The target is a DNA/RNA-binding protein Alba-like domain-containing protein from Ogataea.

Target sequence: MDEAVLKHLQRVPNLEQVVVRKNDGIKEKLDVLLSKCEQTPANIVLMAENEGIQKLLTIVEIMKRKHPTHQQFNKLTYREKSREASGPQDELRLQKPIKMPILYIYLHIGTDDSKTIDMDELKSQLADADWSCQSSSN

Starting nanobody, numbered sequentially along the chain: QVQLVESGGGLVQAGGSLRLSCAASRSISLFYFMGWYRQAPGKQRELVADINHKGRTKYADSVKGRFTIARDNAKNTAYLQMNSLKPEDTAVYYCNALELDPGVEELWGQGTQVTVSS

Computed backbone of the complex, before any changes:
Amino acid sequence: MDEAVLKHLQRVPNLEQVVVRKNDGIKEKLDVLLSKCEQTPANIVLMAENEGIQKLLTIVEIMKRKHPTHQQFNKLTYREKSREASGPQDELRLQKPIKMPILYIYLHIGTDDSKTIDMDELKSQLADADWSCQSSSN
Amino acid sequence: QVQLVESGGGLVQAGGSLRLSCAASRSISLFYFMGWYRQAPGKQRELVADINHKGRTKYADSVKGRFTIARDNAKNTAYLQMNSLKPEDTAVYYCNALELDPGVEELWGQGTQVTVSS
């Protein structure tokens, strides 16, 4: 994961980091992730690139169904990848880098009875760093 | 098409017991989760209990210690044993399962009424 992005969460205690890859088994990922949520509050940051993003979204939706007390924060970033020229017919003056999307999702799961995190302050700090808070609307 | 059929609901006095069954039309070993939700009039549906494919259980705090979920793969059935029932447990109970293959699909039964009189 990008260390600059992780710095936004450096004050979060016991932060678990999980990468979701295109070829990961959903069942195996859910087993690991849901076991991490047995001790609440649980703090998990998930990351996926490009084709792995759909799998990440699926996994997060299942986790939220099993943990109705949660807060979700999203950050979409990009990594640039150079476009390869494919012969003399390419328009070199109009070539643009290919942007590969990278999605970060921070989940705070459960109730923090000991108040180890000031969630209002954290929410404000994340908004300043261009994270979006996803509301739990009905 | 997979079907979930609940049975075992009914009217019971406070302090009594009921056992709910959820029979599936195919092997329950294929489900990632199987369990029960309940919905009382005017309230949102809430998780009561579930059991995952490895036998790990989870319970709502309001039923912990009184309710027990189990699965019987040989009978393709999950059970919810409900003891020490309270009027607050009155709701429609829905069997639920999550299937991951060939794609993610959430399955629901038709619901069974549980009524606990004081």
């Amino acid at each position: 994961m990008d260390e600059a992005v992780l710095k936004h969460l450096q004050r979060v205690p016991n932060l678990e980091q999980v990468v979701v890859r295109k070829n990961d088994g959903i069942k195996e990922k859910l087993d690991v992730l849901l076991s991490k949520c047995e001790q609440t509050p649980a703090n998990i940051v998930l990351m996926a690139e490009n084709e792995g993003i759909q799998k990440l979204l699926t996994i997060v939706e299942i986790m939220k169904r099993k943990h109705p007390t949660h807060q979700q924060f999203n950050k979409l970033t990009y990594r640039e990848k150079s476009r390869e020229a494919s012969g003399p017919q390419d328009e070199l003056r109009l070539q643009k880098p290919i942007k590969m999307p990278i999605l970060y999702i921070y989940l705070h799961i459960g109730t923090d009875d000991s108040k180890t995190i000031d969630m209002d302050e954290l929410k404000s700090q994340l908004a300043d760093a261009d994270w979006s808070c996803q509301s739990s609307s009905n | 098409q997979v079907q979930l059929v609940e049975s075992g609901g009914g009217l019971v006095q406070a302090g009594g017991s009921l056992r709910l069954s959820c029979a599936a039309s195919r092997s329950i070993s294929l489900f990632y989760f199987m369990g029960w939700y309940r919905q009382a009039p005017g309230k949102q549906r809430e998780l009561v209990a579930d059991i995952n494919h490895k036998g790990r259980t989870k319970y709502a705090d309001s039923v912990k210690g009184r309710f027990t979920i189990a699965r019987d793969n040989a009978k393709n059935t999950a059970y919810l044993q409900m003891n020490s029932l309270k009027p607050e447990d009155t709701a429609v109970y829905y069997c639920n399962a999550l299937e991951l293959d060939p794609g993610v699909e959430e399955l629901w039964g038709q619901g069974t009424q549980v009524t606990v009189s004081s």

Every structure and binding effect described here is computed, not measured.

Good or bad for binding: K to W at position 54, in the binder's CDR2?

Prediction: Bad. K54 forms a salt bridge with D31 on a target helix, and a neutral tryptophan cannot replace that charge pairing. The mutant has no reliable modelled pose, so the starting sequence remains the working design.

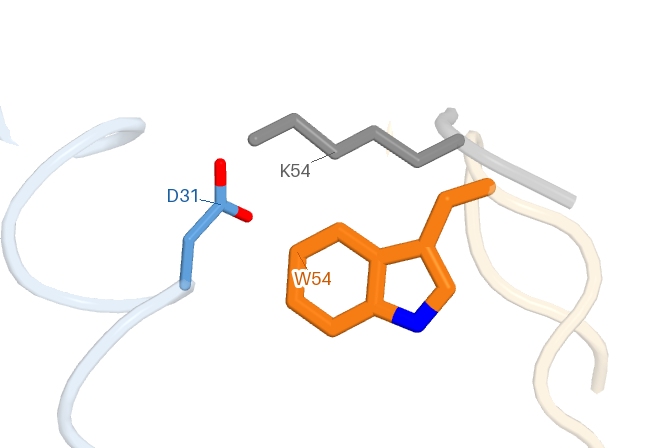
K to W at binder position 54 near target D31, with the old side chain gray, the new one orange and target residues blue. Dashes in these pictures mark polar contacts in a single prediction; a bond that most other predictions lack is treated as absent in the text.

True or false: K to W at position 54 together with K to I at position 58, both in CDR2, would outperform the working design.

Prediction: True. W54 now hydrogen bonds to target D31 in place of the salt bridge. K58 gives up hydrogen bonds to the target's K66 backbone and H67, while I58 and the binder's framework L47 both pack against K66. Since W54 alone does worse, I58 makes the difference here, perhaps by replacing a positive charge near K66 with a nonpolar surface for its long side chain. Both mutations enter the working design.

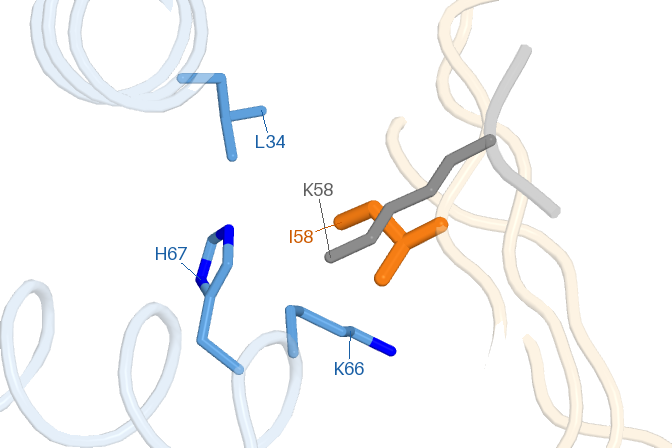
K to I at binder position 58, with target L34, K66 and H67.

What's the verdict on N to Y at position 96, at the base of CDR3?

Prediction: Unfavourable, with much weaker binding. N96 only grazes target R65 and K66, and the mutant cannot be placed with confidence. The ring may be too large for this spot, though such light contacts do not settle the cause.

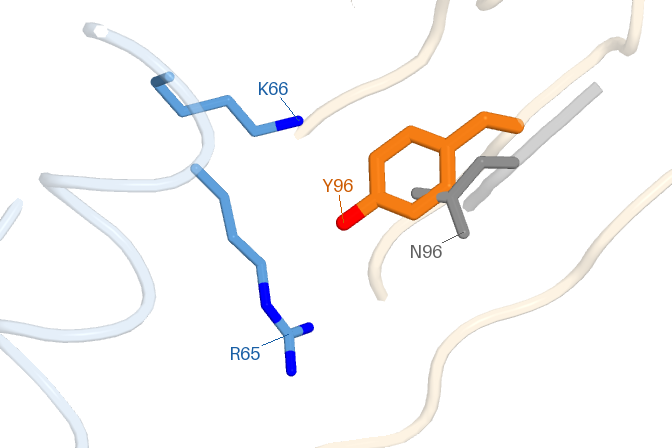
N to Y at binder position 96, with target R65 and K66.

With D to Q at position 50 in CDR2 and V to G at position 104 in CDR3, does the binder become less sticky?

Prediction: Yes, far less sticky. D50 packs against target K66 and forms a salt bridge with it, while V104 just brushes target I26 and T58. Glutamine removes the charge and glycine may loosen the loop. No dependable pose emerges, and either mutation could be responsible.

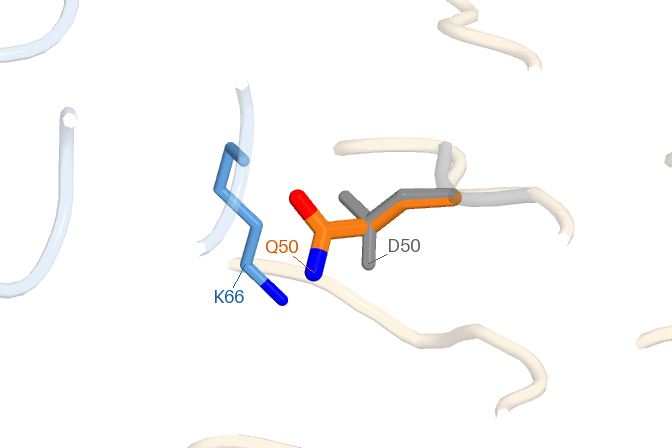
D to Q at binder position 50 near target K66, with the mutant laid onto the working design's pose.

Would you keep or drop L to I at position 30 in CDR1, combined with R to Y at position 56 in CDR2?

Prediction: Keep them; binding improves greatly. Binder position 30 has no lasting target contact with either side chain. R56 hydrogen bonds to the target's L34 backbone, and packs against and forms a salt bridge with E38. Y56 instead lies against target L34, C37, E38 and H67, and hydrogen bonds to H67. The neighbouring binder W54 also gains packing against L34, S35 and E38.

Broad aromatic cover of this helix seems to be worth more than the salt bridge, although the two mutations are not tested separately. Both join the working design.

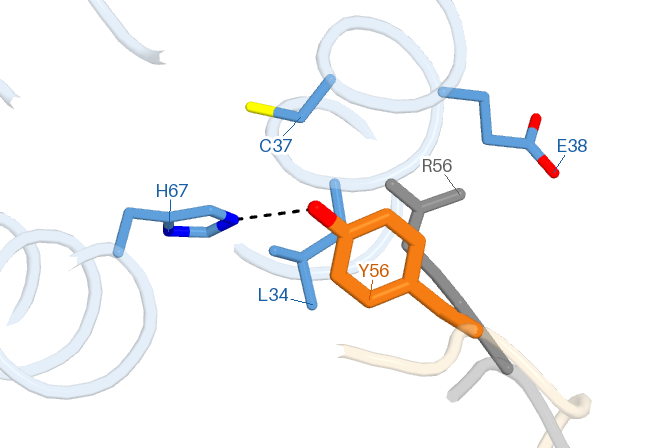
R to Y at binder position 56, with target L34, C37, E38 and H67.

Good or bad for binding: Y to V at position 56?

Prediction: Bad. Valine holds none of the tyrosine's contacts, and binder W54 loses its packing on target L34, S35 and E38. A new salt bridge from binder D101 to target K27 does not compensate. Valine is probably too short to reach the target or support W54, so Y56 stays.

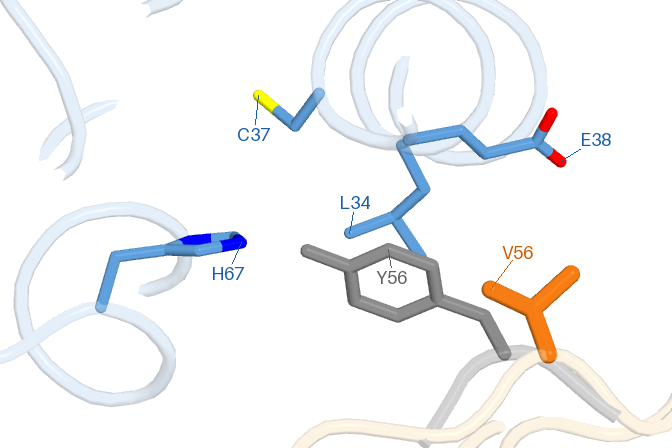
Y to V at binder position 56, with target L34, C37, E38 and H67.

True or false: F to Y at position 33 in CDR1, plus Y to V at position 56, would outperform the working design.

Prediction: False, it would underperform badly. F33 packs between target L34 and K66, Y56 covers the patch beside it, and the mutant finds no convincing pose. V56 alone is less damaging, which suggests that the added hydroxyl at position 33 fits poorly among those nonpolar contacts.

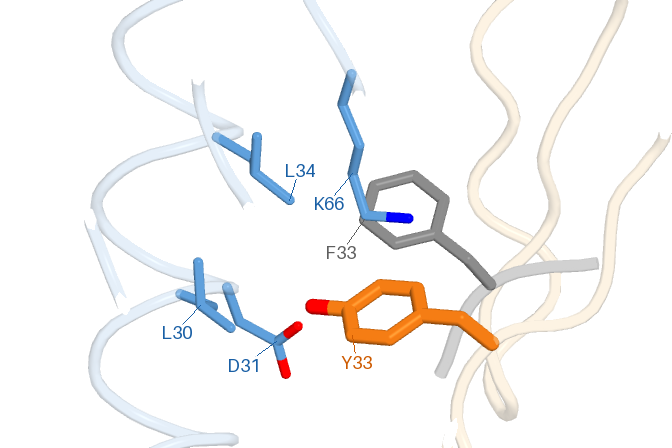
F to Y at binder position 33, with target L30, D31, L34 and K66.

What's the verdict on W to Y at position 54?

Prediction: Unfavourable, with weaker binding. W54 hydrogen bonds to target D31 and rests on L34, S35 and E38, whereas Y54 packs only against D31. Binder Y56 also loses its hold on target C37 and H67. The two aromatic positions appear to support each other, and tryptophan's larger ring seems better able to span the helix.

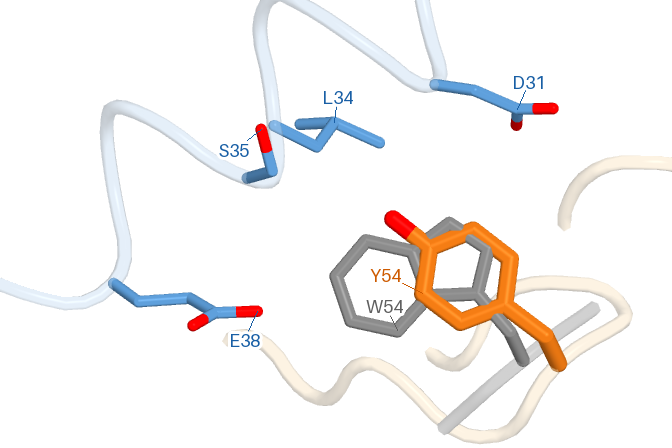
W to Y at binder position 54, with target D31, L34, S35 and E38.

With P to Y at position 102 in CDR3, does the binder become less sticky?

Prediction: No, it becomes stickier. Neither side chain touches the target consistently. Binder D101 gains a salt bridge with target K27, while binder H53 stops packing on K27 and binder L100 on target L30. Removing proline may let the loop settle differently, but the same bridge appears in the weaker V56 mutant, so the contacts do not fully explain the gain. Y102 is carried forward.

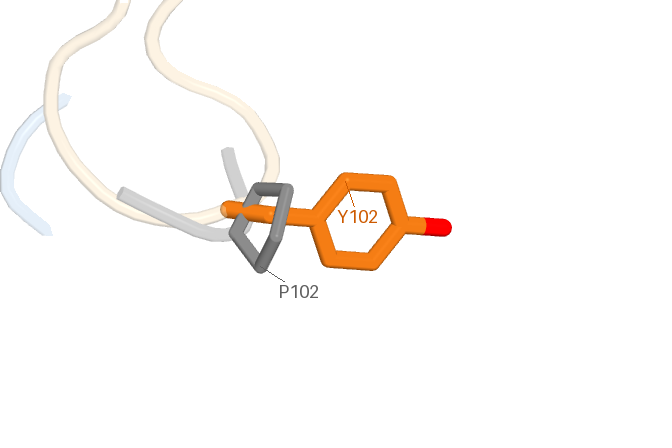
P to Y at binder position 102, with no target residue close enough to be drawn.

Would you keep or drop H to R at position 53, in CDR2?

Prediction: Drop it; binding suffers. H53 hydrogen bonds to target D31. Arginine might seem a natural partner for that acid, but it loses the bond and brings its positive charge close to target K27. Repulsion may explain both the decline and the accompanying loss of binder W54's packing on L34, S35 and E38.

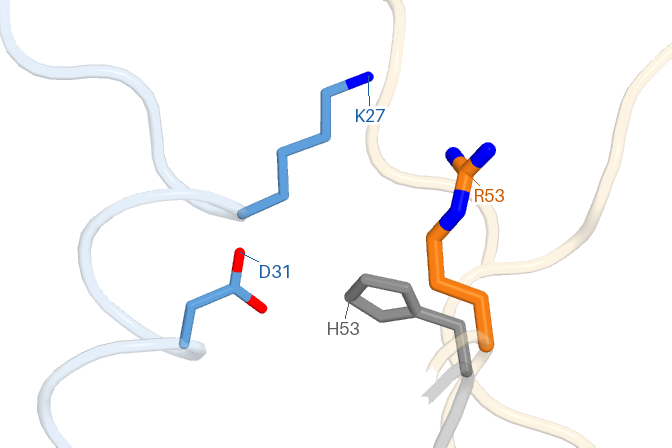
H to R at binder position 53, with target K27 and D31.

Good or bad for binding: F to R at position 33 with Y to Q at position 56?

Prediction: Very bad. Both rings that pack on target L34 give way to flexible polar side chains, and the model cannot settle on a complex. R33 could also repel target K66, but the individual effects cannot be separated.

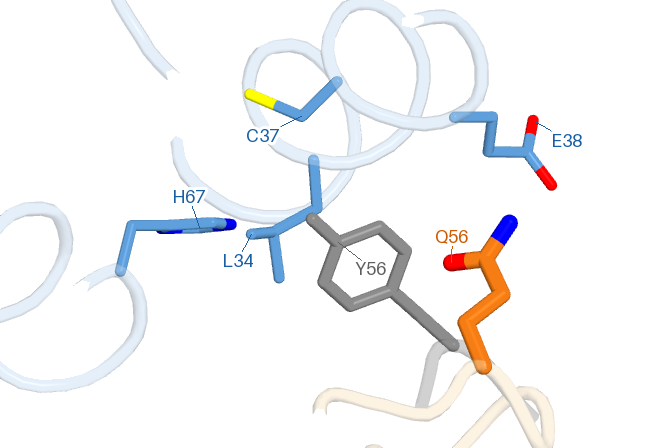
Y to Q at binder position 56 near target L34, C37, E38 and H67, with the mutant laid onto the working design's pose.

True or false: F to I at position 33 with I to Q at position 58 would outperform the working design.

Prediction: False, it would fall far short, with no trustworthy pose. F33 and I58 both pack against target K66. A smaller, branched isoleucine and a polar glutamine may weaken that nonpolar cradle, though neither can be blamed individually.

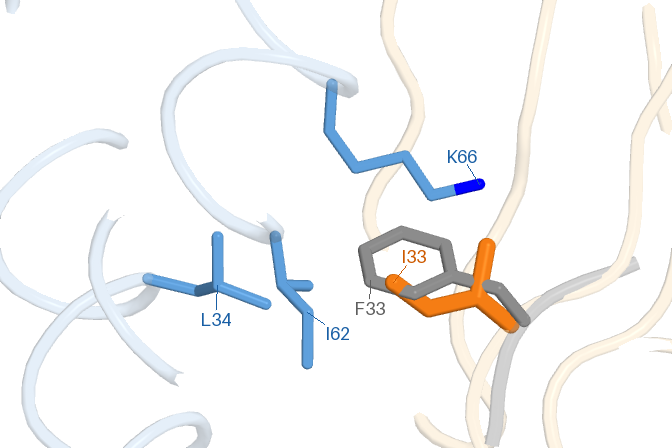
F to I at binder position 33 near target L34, I62 and K66, with the mutant laid onto the working design's pose.

What's the verdict on F to L at position 33 with L to R at position 100, in CDR3?

Prediction: Strongly unfavourable, and the binding arrangement is left uncertain. Leucine offers target L34 and K66 less surface than F33 does. L100 packs on target I26 and K27, where arginine would put a charge beside a nonpolar residue and a like charge. Either change could account for the loss.

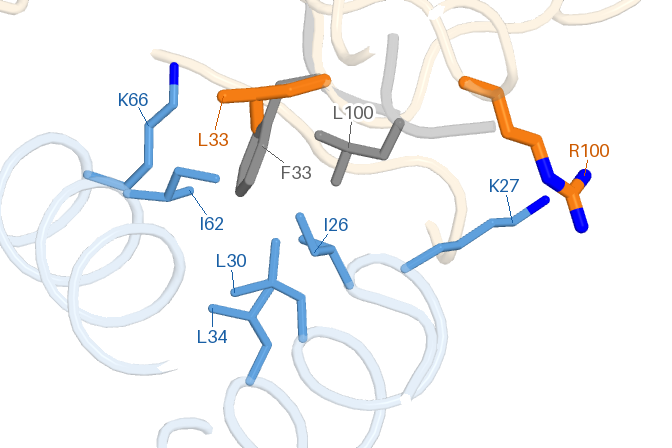
L to R at binder position 100 and F to L at position 33 near target I26, K27, L30, L34, I62 and K66, with the mutant laid onto the working design's pose.

With Y to F at position 32 in CDR1 and V to I at position 104, does the binder become less sticky?

Prediction: Yes, much less sticky, and no clear pose remains. Y32 packs against target K27, L30, D31 and L34 and hydrogen bonds to D31, including its backbone. Phenylalanine keeps the ring but lacks the hydroxyl. V104 by now packs on target I62, where isoleucine might crowd the fit, so the hydroxyl is only one possible explanation.

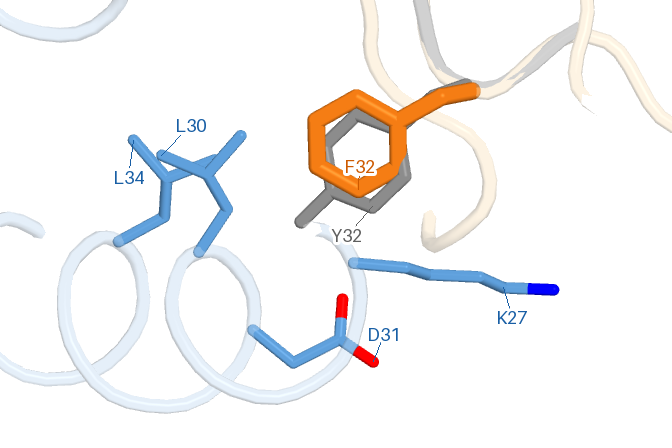
Y to F at binder position 32 near target K27, L30, D31 and L34, with the mutant laid onto the working design's pose.

Would you keep or drop Y to D at position 32?

Prediction: Drop it; binding suffers severely, and the mutant cannot be docked reliably. Aspartate removes the ring that covers target K27, L30 and L34, and it probably puts a negative charge near target D31, the tyrosine's hydrogen-bond partner.

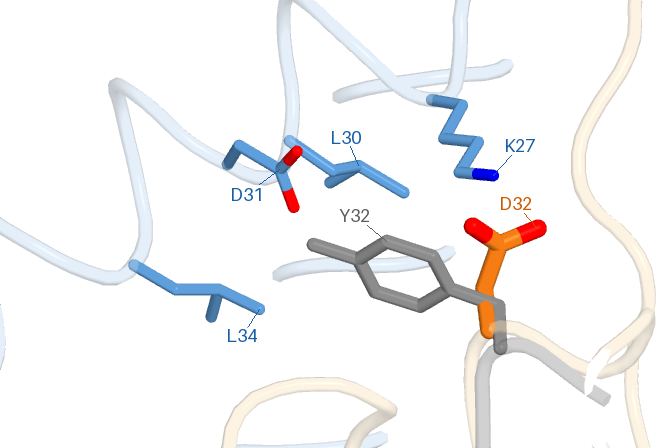
Y to D at binder position 32 near target K27, L30, D31 and L34, with the mutant laid onto the working design's pose.

The best design overall carries L to I at position 30, K to W at 54, R to Y at 56, K to I at 58 and P to Y at 102. It is predicted to bind far better than the starting nanobody, with a confidently modelled interface.

Final sequence: QVQLVESGGGLVQAGGSLRLSCAASRSISIFYFMGWYRQAPGKQRELVADINHWGYTIYADSVKGRFTIARDNAKNTAYLQMNSLKPEDTAVYYCNALELDYGVEELWGQGTQVTVSS

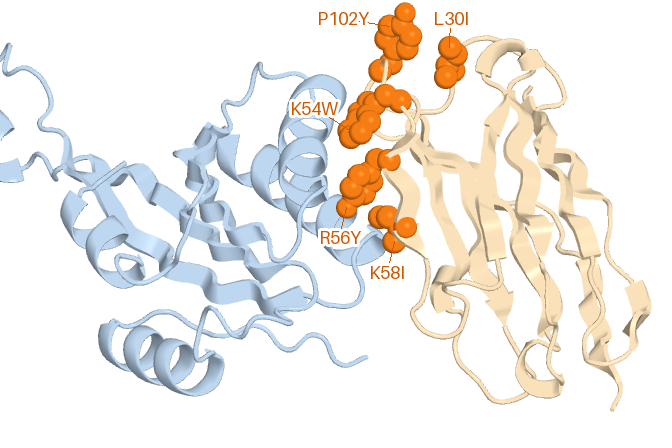
The final complex, with the target pale blue, the binder pale orange and the side chains that differ from the start as orange spheres.

Against this target, the predictions favor aromatic side chains along the helix from K27 to E38: binder Y32, F33, W54 and Y56 all meet target L34, while Y32, H53 and W54 hydrogen bond to D31. Around target K66, they favor nonpolar packing from binder F33, L47 and I58, alongside the negative charge of D50. W54 pays off only in company, first with I58 and then more broadly packed beside Y56. In CDR3, the best model sets nonpolar L98 and V104 against target I62, L100 against I26 and K27, and acidic D101 and E106 against K27 and R65. Tyrosine is preferred to proline at 102, apparently indirectly.

The predictions argue against smaller side chains at binder positions 32 and 56, tyrosine at 54 or 96, and arginine at 53, near target K27. Every mutant that replaces F33 also fares far worse, although each carries a second mutation, so keeping phenylalanine there is the cautious choice.